Nanobody variants against UPF0102 protein B0F88_10422

The target is UPF0102 protein B0F88_10422, from Pseudomonadota: MLLTKLKTKAAHLIRGESAEEQAHNFLINQGLKPVNRNFRCKQGELDLIMTDKQTLVIIEVRFRKTDKYGSAAESITPAKQSRIIAATHVYLSTQKTDRPIRFDVVAISGNGGINWIQNAFPA

The starting nanobody, numbered sequentially like the target, is: EVQLVESGGGLVQPGRSLTLSCAASGFTGDIFWAGWYRQAPGKQRELVAAISSLSTVYADSVKGRFTISRDNAKNSIYLQMNSLRPEDTALYYCAALSGATRIFYWGQGTQVTVSS

Every structure and outcome here is a computed prediction, and none is a measurement.

Suppose L54W+L97I+R102K+I103D were introduced into the starting binder, whose Leu54 touches target Gln81 and whose Ile103 rests on target Pro100, while its Leu97 and Arg102 make little contact. What would happen to its binding?

It would probably weaken greatly, so the start remains the working design. No reliable bound arrangement emerges. Placing a charge against target Pro100 may be costly, but the four mutations cannot be separated.

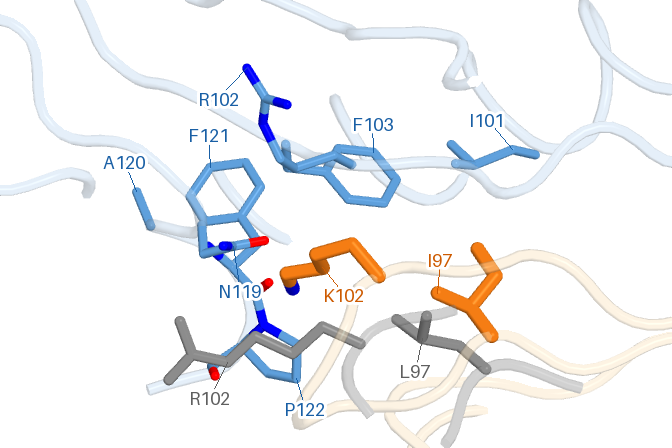
R102K and L97I are overlaid on the earlier pose near target Ile101, Asn119 and Pro122, with old side chains gray, new ones orange and target residues blue. Throughout, dashed lines are the polar contacts of just the one model drawn; only those that persist from model to model count as bonds in the text.

Binder Phe104, in CDR3, lies against target His89, Leu92 and Ile101. Does F104Y disrupt association with the target?

No, predicted association improves, and F104Y joins the working design. Tyrosine keeps those contacts and adds a hydrogen bond to target His89, although binder Leu47 loses touch with target Val90. The gain plausibly comes from adding a polar group while preserving the ring.

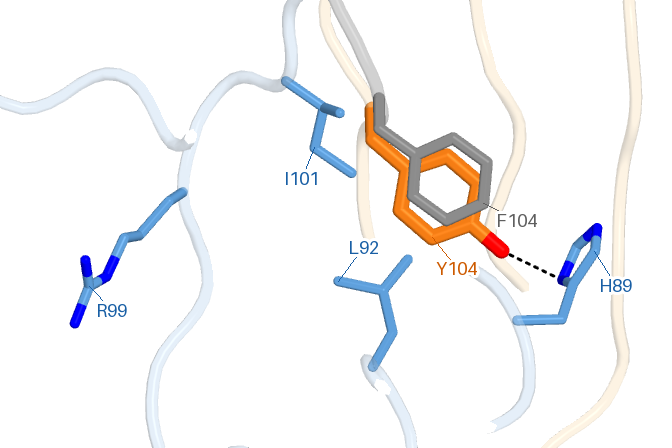
F104Y is shown with target His89, Leu92, Arg99 and Ile101.

Binder Phe32 touches target Pro122, and binder Trp33 spans target Ile85, Thr88, His89, Leu92 and Phe103. Binder Leu54 meets target Gln81 and Ser82, while binder Tyr104 bonds to target His89. Would you keep the F32W+W33H+L54W+Y104G variant or drop it?

Drop it; predicted binding suffers badly. The binder cannot be placed with confidence. Shrinking one well-engaged aromatic side chain and deleting another probably removes much of the packing, though no single mutation can be blamed.

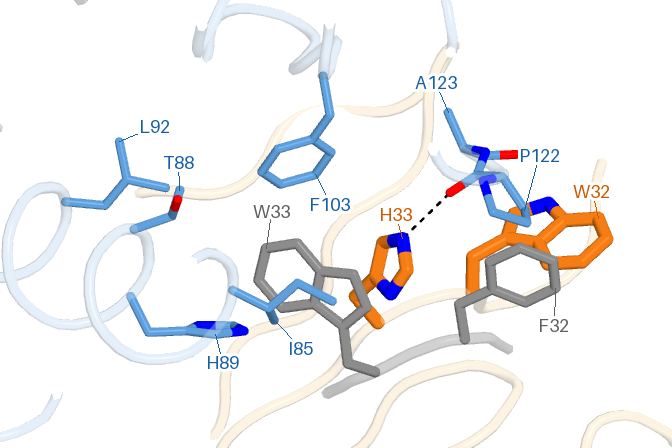
W33H and F32W appear beside target Ile85, His89, Phe103 and Pro122.

Binder Ser55, in CDR2, hydrogen-bonds to Ser82 on a target helix. Would the S55N variant bind less well than the working design?

Yes, it is predicted to bind less well and is set aside. Its pose is uncertain. Asparagine's amide might fit poorly where a small hydroxyl sits, but there are no dependable contacts to explain the result.

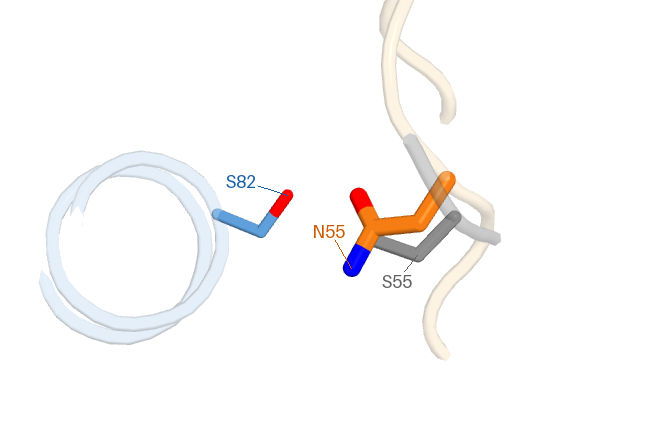
S55N is drawn next to target Ser82.

Binder Phe32 touches target Pro122, binder Ser55 and Tyr104 hydrogen-bond to target Ser82 and His89 respectively, and binder Leu97 has no lasting contact. Would you expect F32R+S55R+L97P+Y104F to loosen the binder's hold?

No, the modelled hold is about the same, and the working design stays. Binder Arg32 still meets target Pro122, and binder Pro97 reaches target Ala123. Binder Arg55 lies against target Ser82 and Arg83, bringing like charges together, and binder Trp33 loses target Thr88. Both old hydrogen bonds go, but binder Ser52 now bonds to target Ser82, and binder Phe104 keeps the ring contacts while pairing backbones with target Arg99. Gains and losses may cancel.

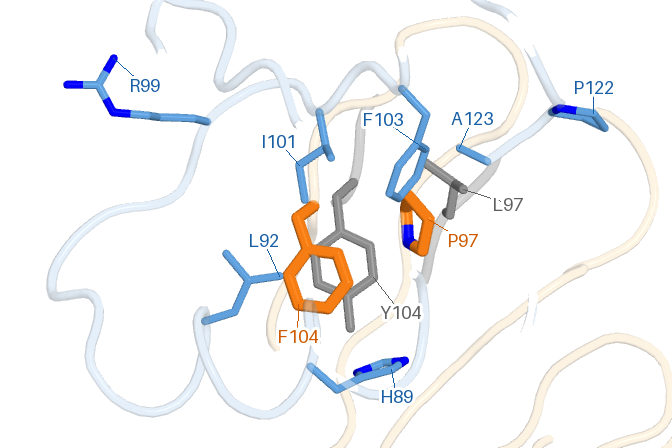
Y104F and L97P are shown with target His89, Leu92, Arg99 and Ala123.

Suppose F32L+W33I+L97F+I103L were introduced. Binder Phe32 and Ile103 touch target Pro122 and Pro100 respectively, binder Trp33 covers the patch around target Ile85, and binder Leu97 has no steady partner. What would happen to binding?

It would probably weaken sharply, and the variant is discarded. No trustworthy complex is obtained. All four positions stay hydrophobic, which suggests that side-chain shape matters at one or more of them.

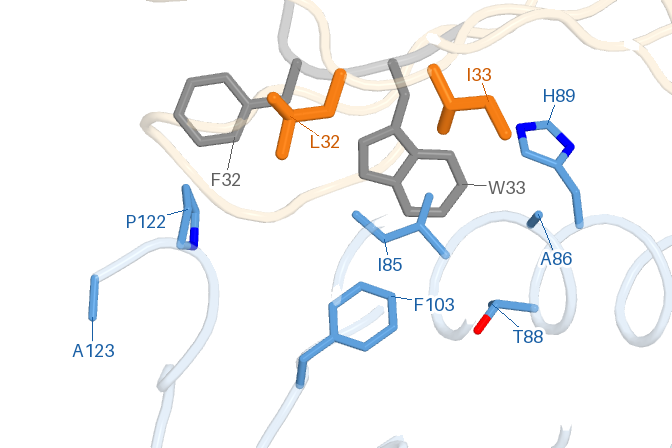
W33I and F32L appear near target Ile85, His89, Phe103 and Pro122.

Binder Leu97, in CDR3, makes no persistent contact with the target. Does L97I alone disrupt association?

Yes, computed association is weaker, so leucine stays. Isoleucine finds no steady partner either, and binder Trp33 loses its contact with target Thr88. Branching closer to the backbone may alter the binder's internal packing and so shift a residue that does touch the target.

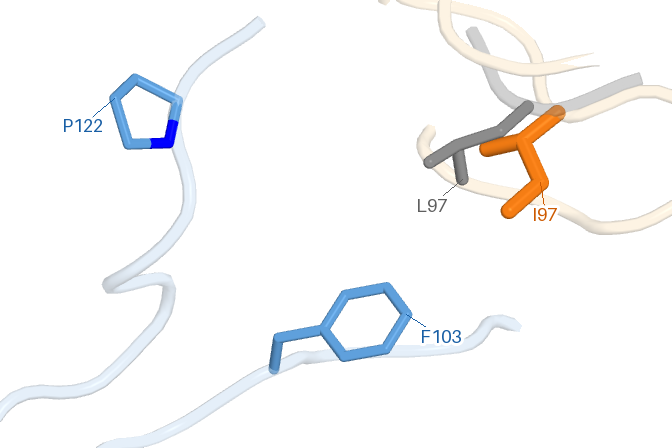
L97I is drawn with target Phe103 and Pro122.

Binder Tyr104 hydrogen-bonds to target His89 and nestles among target His89, Leu92 and Ile101. Would you keep the Y104R variant or drop it?

Drop it; binding is expected to suffer. Of those partners, arginine retains only Leu92, touching it and bonding to its backbone. Binder Arg45, Leu47 and Arg102 gain contacts, but binder Trp33 loses target Thr88 and Phe103. The scattered gains apparently cannot replace the aromatic packing.

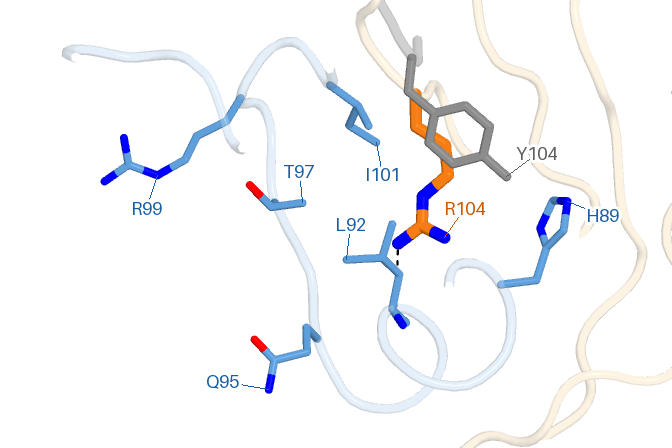
Y104R is shown among target His89, Leu92, Gln95 and Ile101.

Binder Gly35 grazes target His89, binder Arg102 brushes target Ile101 and Asn119, binder Ile103 rests on target Pro100, and binder Leu97 lacks a regular partner. Would the G35T+L97Y+R102H+I103Y variant bind less well than the working design?

Yes, the prediction is weaker binding, and it is not adopted. The model settles on no clear pose. Added bulk could crowd the interface or the binder's own loops, but the cause is unresolved.

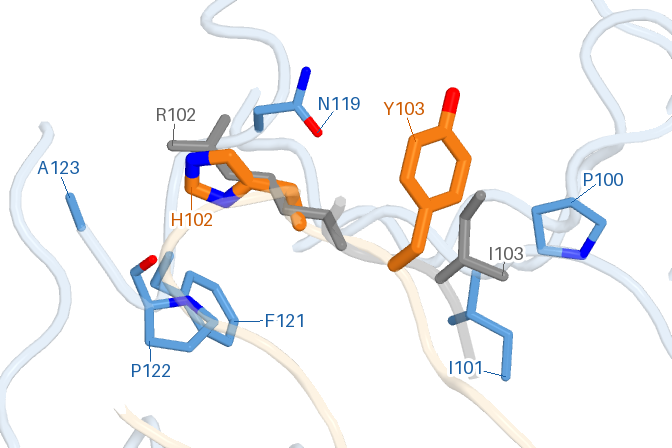
R102H and I103Y appear beside target Pro100, Ile101 and Asn119.

Binder Ile103 leans on Pro100 in a target strand. Would you expect I103T to loosen the binder's hold?

Yes, the predicted hold loosens, and isoleucine is retained. The new contacts cannot be read reliably. Threonine is similarly branched but smaller and more polar, so it probably covers the nonpolar proline ring less well.

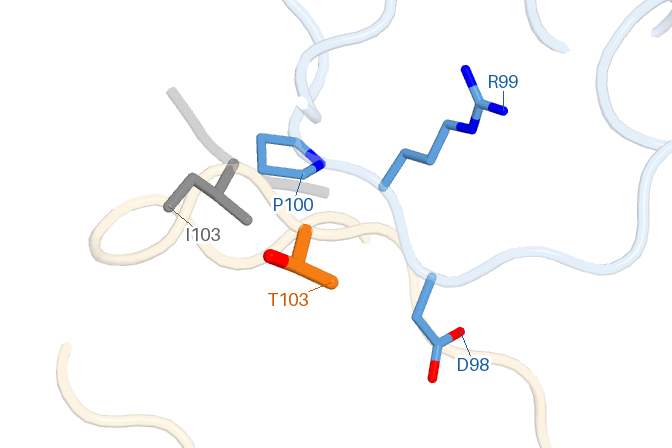
I103T is drawn with target Asp98, Arg99 and Pro100.

Suppose W33I alone were introduced into CDR1, replacing the tryptophan that touches target Ile85, Thr88, His89, Leu92 and Phe103. What would happen to binding?

It would probably weaken a great deal, so the working design is unchanged. No convincing pose remains. A short, branched side chain likely cannot reach across this patch of helix and strand, and that could suffice to explain the earlier combination containing W33I.

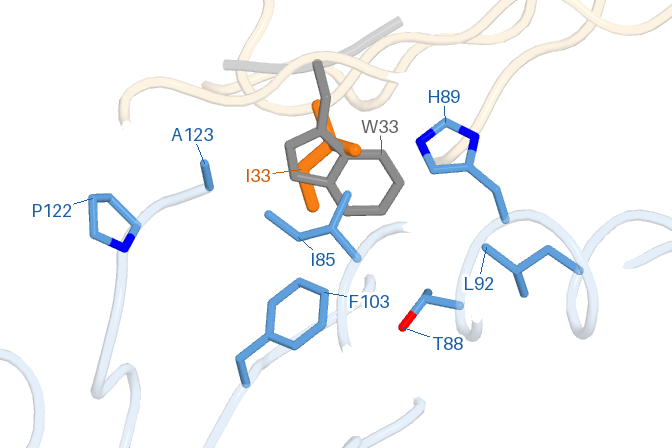
W33I is shown against target Ile85, Thr88, His89, Leu92 and Phe103.

Binder Val57, in CDR2, touches Gln43 in a target loop. Does V57A disrupt association?

Yes, predicted association is severely disrupted, and valine stays. The binder's placement becomes uncertain. The contact with target Gln43 hardly explains so large an effect, so valine may also support the shape of CDR2.

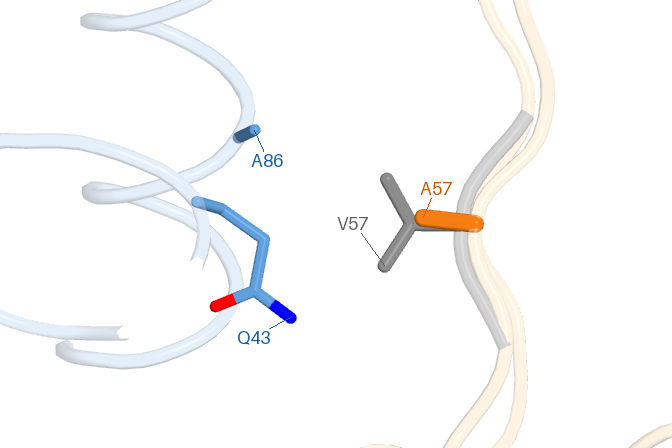
V57A is overlaid on the earlier pose beside target Gln43 and Ala86.

Binder Ser98, in CDR3, has no consistent contact with the target. Would you keep the S98D variant or drop it?

Keep it; predicted binding improves greatly, and S98D enters the working design alongside F104Y. The aspartate has no steady target contact itself, but its neighbours gain some. Binder Arg102 hydrogen-bonds to the backbone of target Pro122, binder Tyr104 pairs backbones with target Arg99, and binder Tyr105 meets the target's own Asp98. The mutation may favor a CDR3 shape that lies well along the target strand.

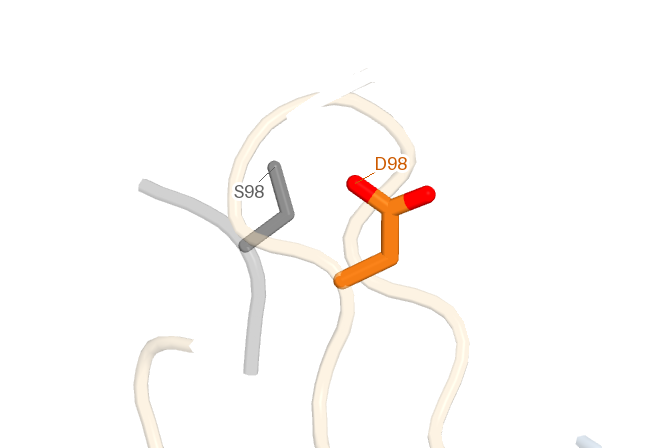
S98D is shown with no target residue near enough to draw.

Binder Tyr104 now has that backbone bond to target Arg99 as well as its contacts with target His89, Leu92 and Ile101. Would a Y104R variant made in this setting bind less well than the working design?

Yes, far less well by prediction, and it is left behind. This time no dependable pose is found. Arginine's poor showing in both settings suggests that the site prefers an aromatic ring to a flexible, charged chain.

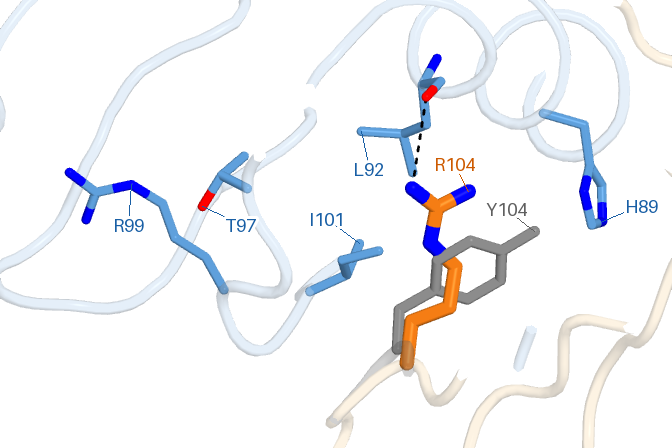
Y104R appears with target His89, Leu92, Arg99 and Ile101.

Binder Phe32 now touches target Ala123, and binder Trp33 contacts target Ile85, Thr88, His89, Phe103 and Ala123, bonding to the backbone of the last. Binder Tyr104 bonds to target His89, and binder Tyr105 rests on target Asp98. Would you expect F32R+W33M+Y104F+Y105R to loosen the binder's hold?

No, the computed hold tightens greatly, and all four mutations pass into the working design. Binder Arg105 forms a salt bridge with target Asp98. Binder Met33 covers the same residues as tryptophan, losing the bond to target Ala123 but bonding through its backbone to target His89. Binder Phe104 gives up only the hydroxyl's bond, binder Tyr37 gains packing against target His89, and binder Arg32 merely grazes target Ala123. The charge pair and methionine's flexible reach are plausible contributors, though neither is tested alone.

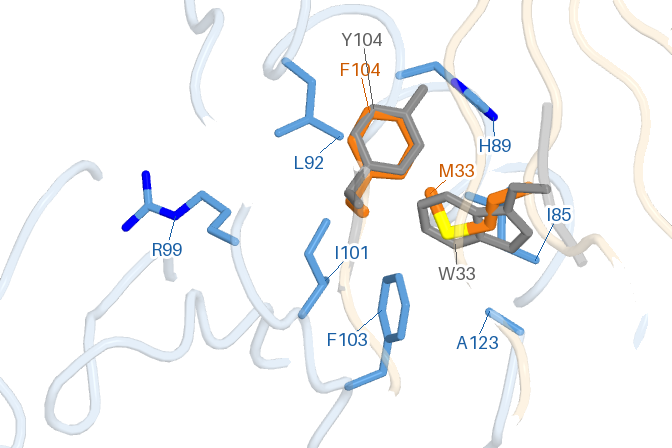
W33M and Y104F are drawn with target Ile85, His89, Leu92, Ile101 and Phe103.

Suppose S55K were introduced, replacing the binder serine that hydrogen-bonds to target Ser82. What would happen to binding?

Probably little would change, and serine is retained. Lysine lies against target Ser82 without the hydrogen bond, so its long chain may compensate through packing. The bond seems dispensable here, which makes its loss alone a doubtful explanation for S55N.

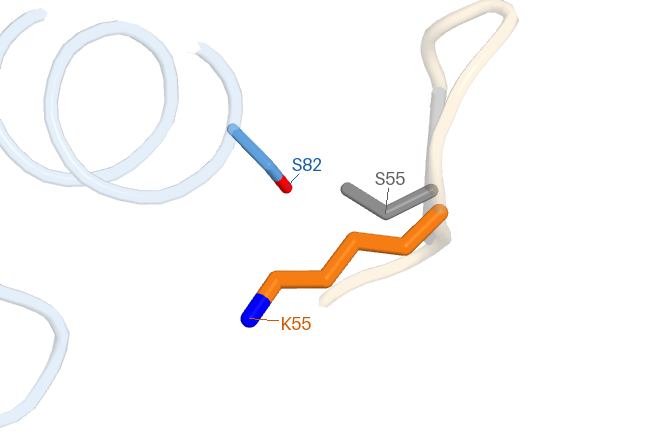
S55K is shown beside target Ser82.

Binder Arg32 skims target Ala123, and binder Arg102 bonds to the backbones of target Ile101 and Pro122. Binder Phe104 engages target His89, Leu92, Arg99 and Ile101, while binder Arg105 pairs with target Asp98. Does R32Q+R102Y+F104L+R105N disrupt association?

Yes, modelled association is far weaker, and the variant is dropped. Binder Gln32 touches target Ala123, and binder Tyr102 keeps the bond to target Ile101 but trades target Pro122 for Pro100. Binder Leu104 holds only target Leu92, and the salt bridge disappears. Binder Met33 loses its bond to target His89, and binder Trp106 loses target Leu92 and Asp98, although binder Val57 gains target Ala86. The combined losses along CDR3 probably dominate.

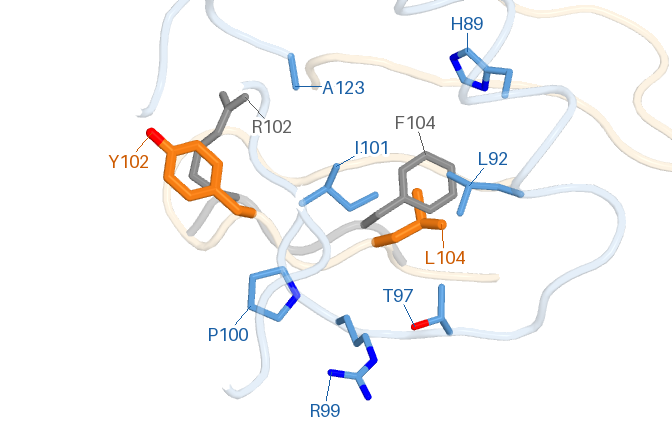
F104L and R102Y appear with target His89, Leu92, Pro100 and Ile101.

The best design overall carries F32R+W33M+S98D+Y105R, with position 104 back at phenylalanine. It has a confidently modelled interface and is predicted to bind far better than the start: EVQLVESGGGLVQPGRSLTLSCAASGFTGDIRMAGWYRQAPGKQRELVAAISSLSTVYADSVKGRFTISRDNAKNSIYLQMNSLRPEDTALYYCAALDGATRIFRWGQGTQVTVSS

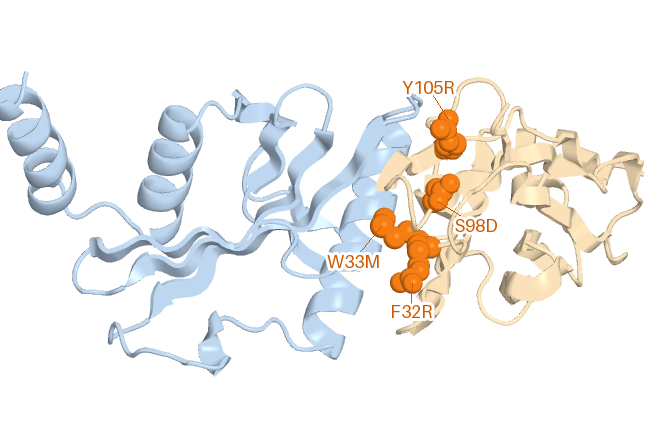
The whole final complex shows the target in pale blue and the binder in pale orange, with side chains that differ from the start as orange spheres.

The predictions favor a binder that surrounds His89 on the target helix, using binder Met33, Tyr37, Leu47, Ala50 and Phe104. Binder position 33 suits a nonpolar side chain with reach, either tryptophan or, in the combination tried, methionine. Position 104 suits an aromatic ring: tyrosine does better in the isolated comparison, while phenylalanine serves in the best design.

They also favor a CDR3 that follows the neighbouring target strand, with backbone bonds from binder positions 102, 104 and 106. Binder Ile103 supplies a hydrophobic partner for target Pro100, and binder Arg105 a positive charge for target Asp98, while the binder's own Asp98 appears to help indirectly. Elsewhere, binder Leu54 and Ser55 meet target Ser82, with lysine tolerated at 55. Binder Arg45 bonds to target Gln95 and binder Asp60 pairs with target Lys42, though neither is varied.

The binder mutations to avoid, on these predictions, are isoleucine at 33 or 97, asparagine at 55, alanine at 57, threonine at 103 and arginine at 104. Positions 57, 97 and 98 deserve particular care, since they alter predicted binding while touching little or none of the target.